# Nanobody mutations against a HIT domain-containing protein

The target is a HIT domain-containing protein from Candidatus Saccharibacteria bacterium.

Target sequence: METKNDGQDVVVLETQYWRASLVSDQRSLGRMFVTLLEHKESLSELNEAEFRDLLFVTKSLEGSLRETYQPTHFNWSCLMNNAVRDCQPTHVHWHLHPRYDREVIVNGETFIDGNDDKIPHHASPETLEIIRSDLVNNIPEDI

Starting nanobody, numbered sequentially along the chain: EVQLVESGGGLVQAGGSLRLSCVASGIYLSDYLMAWYRQPPGNERDWVATILLSLIGYADSVKGRFTVSRDNAKNTLYLQMNSLEPEDTATYYCWDDENQIWGQGTLVTVSS

Every structure and binding outcome here is a computed prediction, and nothing has been measured.

## Tyr32 to Arg, Leu53 to Ile and Asp97 to Lys

Do these three mutations improve predicted binding over the starting design?

Result: No, a regression. Beforehand, binder Leu53 in CDR2 rests against target Phe33, Asp97 in CDR3 grazes target Asn81, Asn82, Ala83 and Gln88, and Tyr32 in CDR1 has no stable contact. The candidate cannot be placed reliably on the target. Added positive charge or the reshaped side chain at 53 could be responsible.

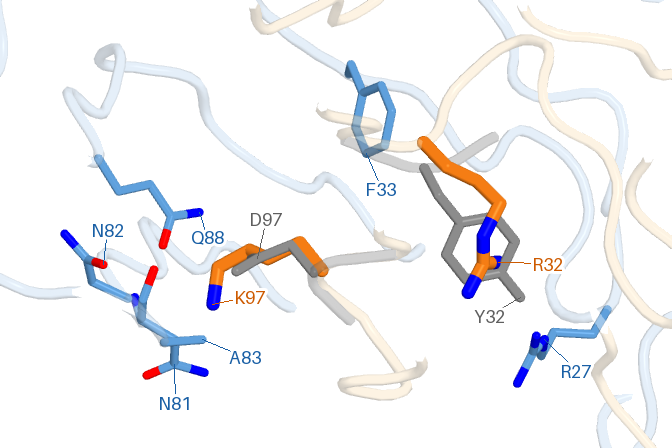
Asp97 to Lys and Tyr32 to Arg, overlaid on the earlier pose near target Phe33, Asn81 and Gln88, with old side chains gray, new ones orange and target residues blue. The close-ups each come from a single predicted structure, whose polar contacts are dashed; the text goes by what most predictions agree on, which may be fewer bonds.

## Tyr28 to Ala, Ser54 to Asp and Leu55 to Tyr

After these mutations, how well does the nanobody bind?

Result: Probably less well than before, the model suggests. Originally, binder Tyr28 in CDR1 touches target His122. In CDR2, Ser54 hydrogen-bonds to target Asp9, Arg19 and the Lys4 backbone, while Leu55 lies against target Thr3 and Thr35. With all three replaced, no dependable pose emerges, and their effects cannot be separated.

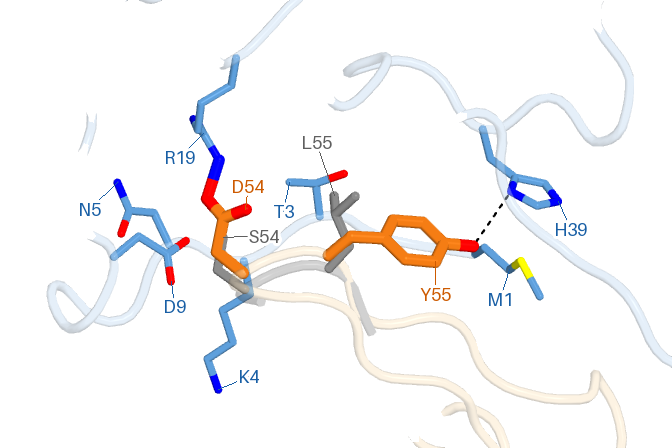
Ser54 to Asp and Leu55 to Tyr, with target Thr3, Lys4, Asp9 and Arg19.

## Tyr28 to Ile

Is this candidate's predicted binding better, worse or tied?

Result: Worse. Binder Tyr28 leans on target His122, whereas the isoleucine candidate has no trustworthy placement. A shorter, branched side chain may be a poor partner for the histidine ring.

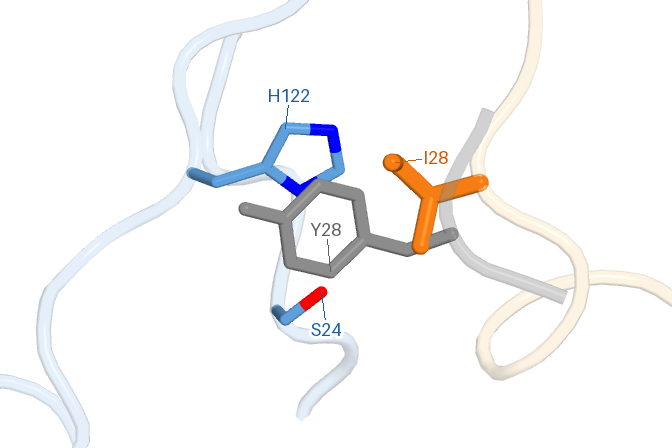
Tyr28 to Ile, with target Ser24 and His122.

## Ser54 to Trp

Does this mutation improve modelled binding?

Result: No, a regression. Binder Ser54 sits in a hydrogen-bond network with target Lys4, Asp9 and Arg19. Tryptophan removes the hydroxyl and adds a large ring system, and the pose becomes uncertain. The site seems to suit a small polar side chain.

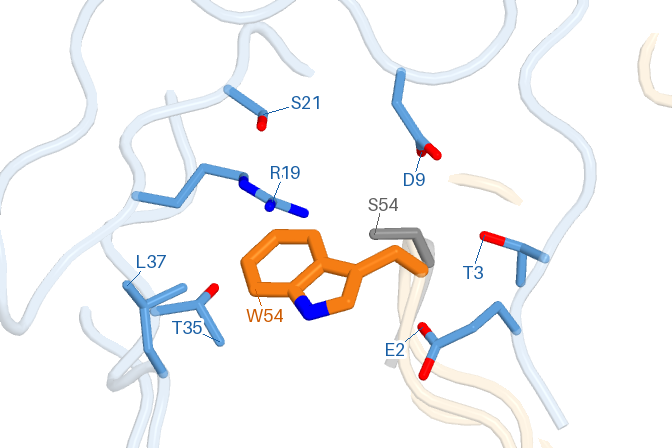
Ser54 to Trp, with target Asp9, Arg19, Thr35 and Leu37.

## Asp31 to Ile, Ser54 to Thr and Tyr58 to Asn

How well is the nanobody expected to bind after these mutations?

Result: Probably less well than before. Binder Asp31 in CDR1 hydrogen-bonds to target Ser24 and the backbone of Ser24 and Asp25. Isoleucine would relieve the like-charge pairing with target Asp25, but its side chain cannot form hydrogen bonds. Threonine adds a methyl group to the network at binder position 54, and Tyr58 in CDR2 only brushes target Glu2 to begin with. No reliable complex results, and no single mutation can be blamed.

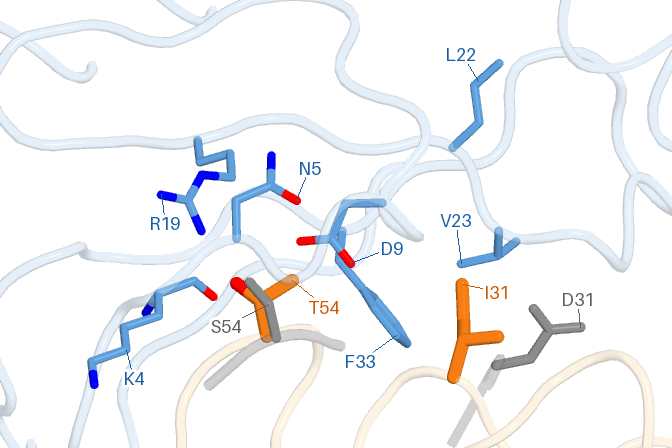
Asp31 to Ile and Ser54 to Thr, overlaid on the earlier pose near target Asp9, Arg19 and Val23.

## Tyr28 to Arg

Which label fits the predicted binding: better, worse or tie?

Result: Tie. Binder Arg28 keeps tyrosine's contact with target His122 and also reaches target Ser24, while binder Ser54 loses its hydrogen bond to the target Lys4 backbone. Arginine, like tyrosine and unlike isoleucine, is long and ends in a flat group, which may explain why it is tolerated. The starting sequence remains the best design so far.

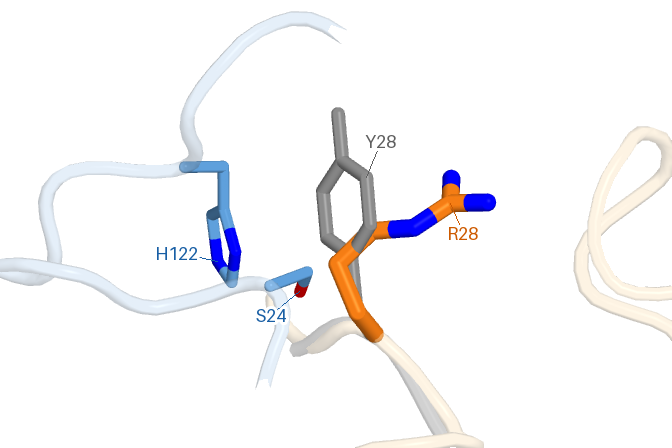
Tyr28 to Arg, with target Ser24 and His122.

## Leu52 to Glu

Is this mutation an improvement in predicted binding?

Result: No, a regression. Binder Leu52 in CDR2 nestles against the rings of target Phe33 and His93. With glutamate, the model finds no convincing arrangement, plausibly because a charged group is costly to bury against this surface.

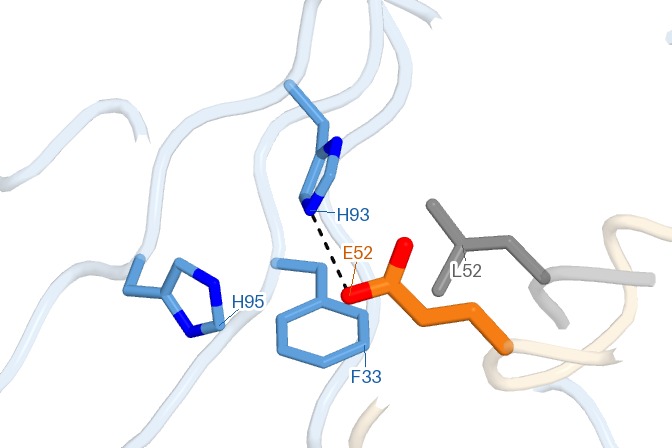
Leu52 to Glu, with target Phe33, His93 and His95.

## Ser54 to Asp

With this mutation alone, how well does the nanobody bind?

Result: Probably less well than before, according to the prediction. Binder Ser54 hydrogen-bonds to both target Arg19 and target Asp9. Aspartate might pair with the arginine, but it cannot donate a side-chain hydrogen bond and could repel Asp9. The candidate's placement is unresolved.

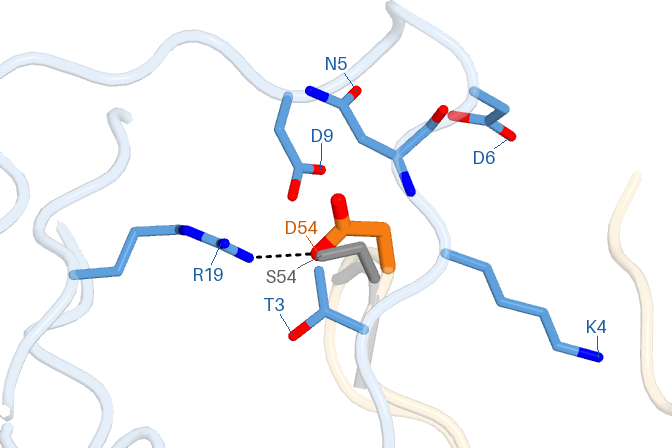
Ser54 to Asp, with target Lys4, Asp6, Asp9 and Arg19.

## Leu52 to Phe, Leu55 to Phe and Trp95 to Tyr

Does the prediction rate this candidate better, worse or tied?

Result: Better. Binder Phe52 retains leucine's contacts with target Phe33 and His93. Binder Phe55 keeps target Thr3 and Thr35 and extends to Met1, Leu37, His39 and His91. In CDR3, Trp95 skims target Ala83 and Gln88, while its replacement has no lasting contact.

Elsewhere, binder Tyr28 gains target Ser24 and binder Ile56 gains target Lys4. Binder Thr50 loses target Met1, and Ser54 gives up backbone-mediated hydrogen bonds with target Lys4 and Asp9. Broader packing at 55 is a plausible cause of the gain, though it is not isolated. All three mutations carry forward.

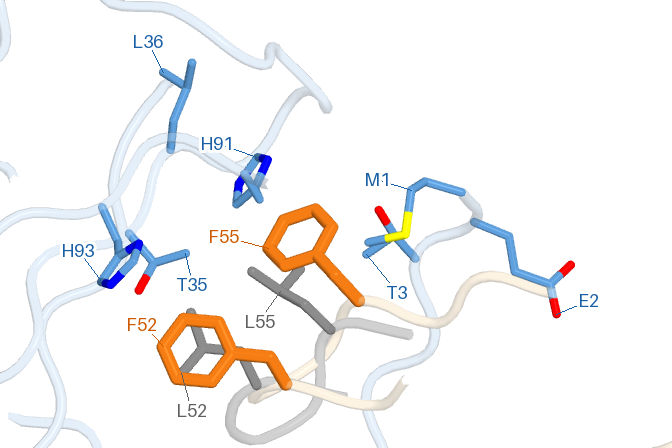
Leu55 to Phe and Leu52 to Phe, with target Met1, Thr3, Thr35, His91 and His93.

## Glu98 to Asp

Does this mutation improve predicted binding over the best design so far?

Result: Yes, an improvement. Binder Glu98 in CDR3 has no persistent target contact, and the shorter aspartate, with the same charge, only just reaches target Asn81. So faint a contact does not explain the gain. Asp98 is kept.

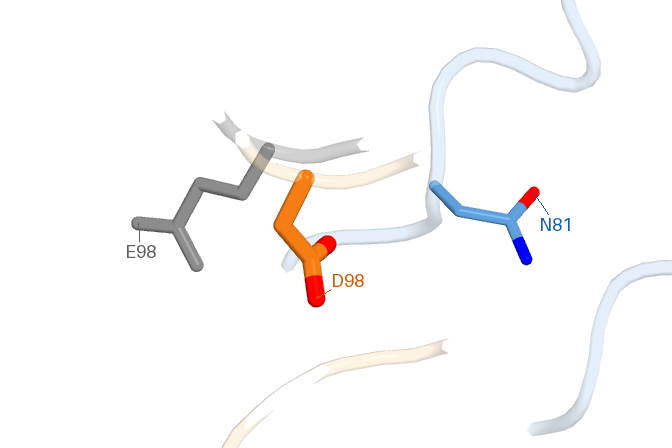
Glu98 to Asp, with target Asn81.

## Phe55 to Tyr

After this mutation, how well is the nanobody predicted to bind?

Result: Probably far less well than before. In the best design so far, binder Phe55 fits against target Met1, His39 and His91. Tyrosine adds only a hydroxyl, yet the pose is no longer dependable. The site may lack room or a partner for that polar group.

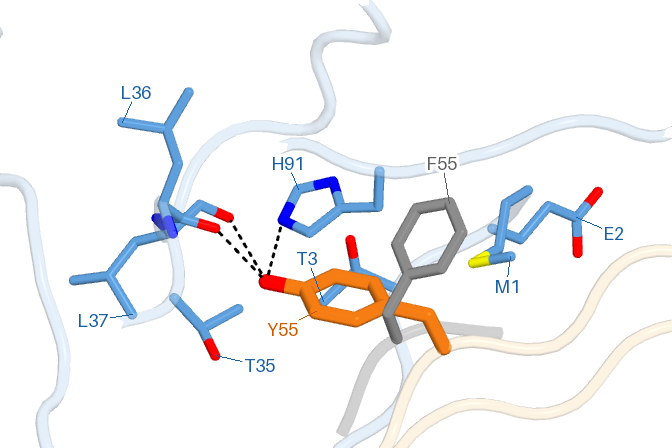
Phe55 to Tyr, with target Met1, Thr35, Leu37 and His91.

## Ser54 to Gly

Is modelled binding better, worse or tied?

Result: Worse, by a wide margin. Binder Ser54 at this stage has a backbone-to-backbone hydrogen bond with target Lys4 and a side-chain bond to target Arg19. The glycine candidate has no credible pose. Glycine removes the hydroxyl and may loosen the loop, so small size alone appears insufficient.

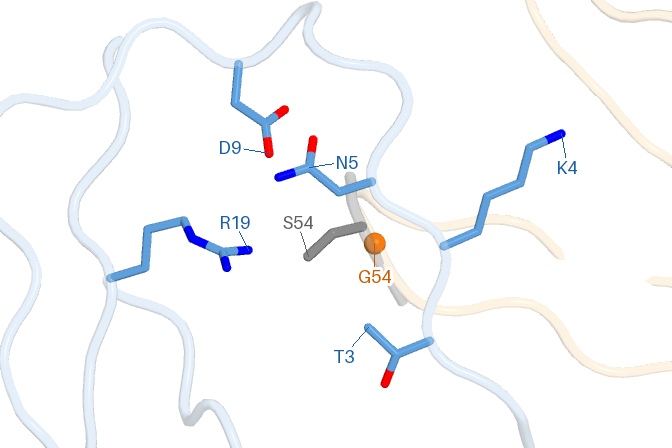
Ser54 to Gly, with target Lys4, Asp9 and Arg19.

## Leu33 to Phe

Does this mutation represent an improvement in predicted binding?

Result: Yes, a large improvement. Binder Leu33 in CDR1 makes only glancing contact with target Asn81, Gln88 and Pro89, while phenylalanine settles against target Asn81 and His93. Binder Phe55 also gains target Pro89 and Thr90, and binder Asp97 gains a hydrogen bond to the target Ala83 backbone, though binder Ile56 loses its contact with target Lys4. The larger ring likely fills space that leucine leaves open. This candidate becomes the best design so far.

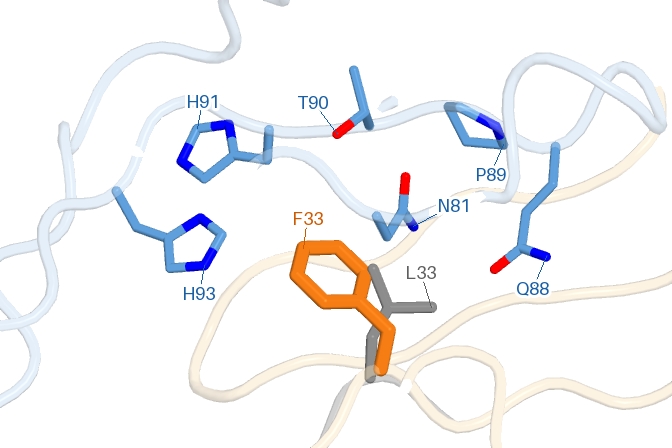
Leu33 to Phe, with target Asn81, Gln88, Pro89 and His93.

## Thr50 to Ala, Ser54 to His and Asp97 to Tyr

How well should the nanobody bind after these mutations?

Result: Probably far less well than before, by prediction. In CDR2, binder Ala50 still touches target Gln88 but lacks threonine's hydrogen bond to it. Binder His54 preserves the bonds to target Lys4 and Arg19 and presses against target Thr3, Thr35 and Leu37. Binder Tyr97 trades aspartate's hydrogen bonds to the target Asn82 and Ala83 backbone for one to Gln88.

Binder Phe33 also loses target Asn81, and framework Arg70 loses its packing against target Gln8. The new contacts apparently fail to offset the losses, though each mutation's share is unknown.

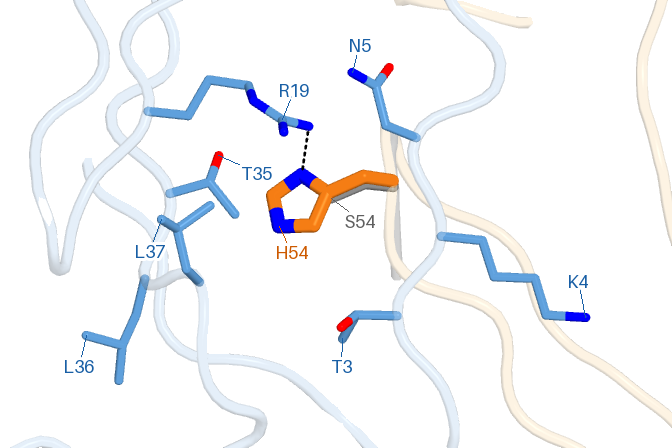
Ser54 to His, with target Thr3, Lys4, Arg19, Thr35 and Leu37.

## Phe33 to Pro

Which describes the computed binding: better, worse or tie?

Result: Much worse. Binder Phe33 lies against target Asn81 and His93, and with proline the complex cannot be modelled with confidence. Proline has less reach than phenylalanine or leucine and may also distort the backbone.

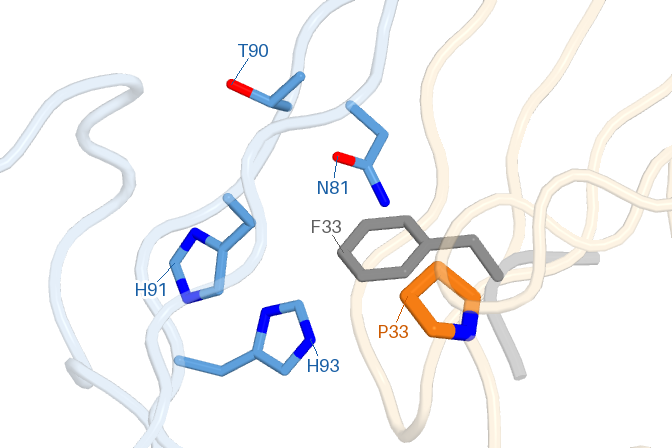
Phe33 to Pro, with target Asn81, His91 and His93.

## Ser30 to Lys

Does this mutation improve expected binding?

Result: No, a large regression. Binder Ser30 in CDR1 hydrogen-bonds to target Ser24, whereas lysine merely grazes target Leu22 and Ser24. Backbone hydrogen bonds also vanish from binder Ser54, Ile56 and Arg70 to target Lys4, Glu2 and Gln8, respectively. These distant losses suggest that the long side chain shifts how the nanobody sits.

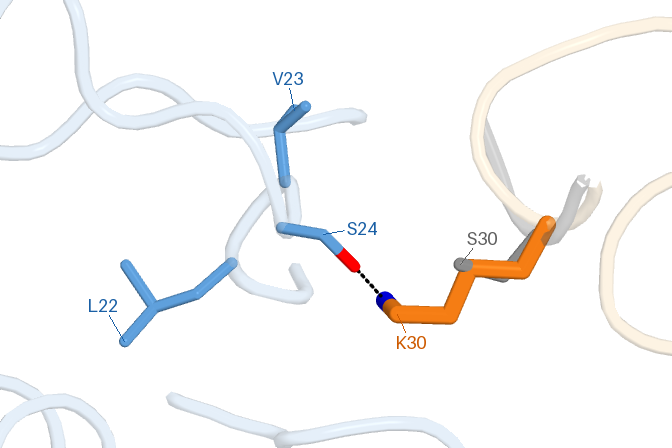
Ser30 to Lys, with target Leu22, Val23 and Ser24.

## What this target wants from a binder

The best design overall carries Leu33 to Phe, Leu52 to Phe, Leu55 to Phe, Trp95 to Tyr and Glu98 to Asp. It is predicted to bind far better than the start, with a confidently modelled interface.

Final sequence: EVQLVESGGGLVQAGGSLRLSCVASGIYLSDYFMAWYRQPPGNERDWVATIFLSFIGYADSVKGRFTVSRDNAKNTLYLQMNSLEPEDTATYYCYDDDNQIWGQGTLVTVSS

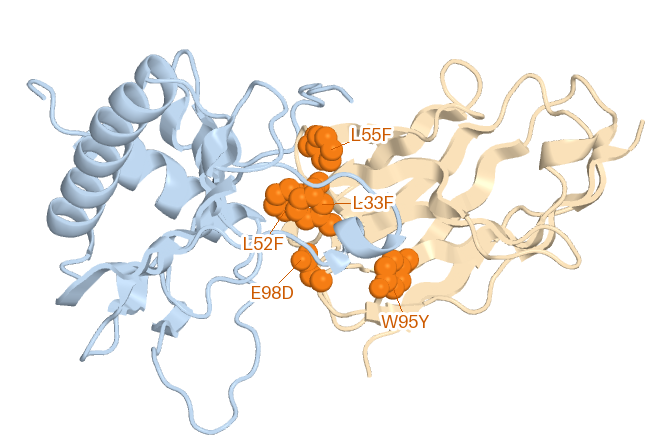
The final complex, with the target pale blue, the binder pale orange and side chains that differ from the start as orange spheres.

The predictions favor phenylalanine at binder positions 33, 52 and 55, against a target surface that includes Phe33, His39, Asn81, His91 and His93. The evidence is clearest at 33, since the other two arrive together. Binder position 28 accepts tyrosine or arginine beside target His122, and 98 prefers aspartate to glutamate for unclear reasons.

They also favor keeping short polar side chains: binder Ser54 for target Arg19, Ser30 and Asp31 for target Ser24, Thr50 for target Gln88, and Asp97 for the target Asn82 and Ala83 backbone. Asp31, Thr50 and Asp97 are changed only in combinations, so their roles are less certain. Framework contacts persist untested, notably binder Arg70's salt bridges to target Asp6 and Asp9, and binder Tyr37 and Trp47 against target Gln88.

On the binder, the predictions argue against isoleucine at 28, lysine at 30, proline at 33, glutamate at 52, tyrosine at 55, and making Ser54 bulky, acidic or as bare as glycine.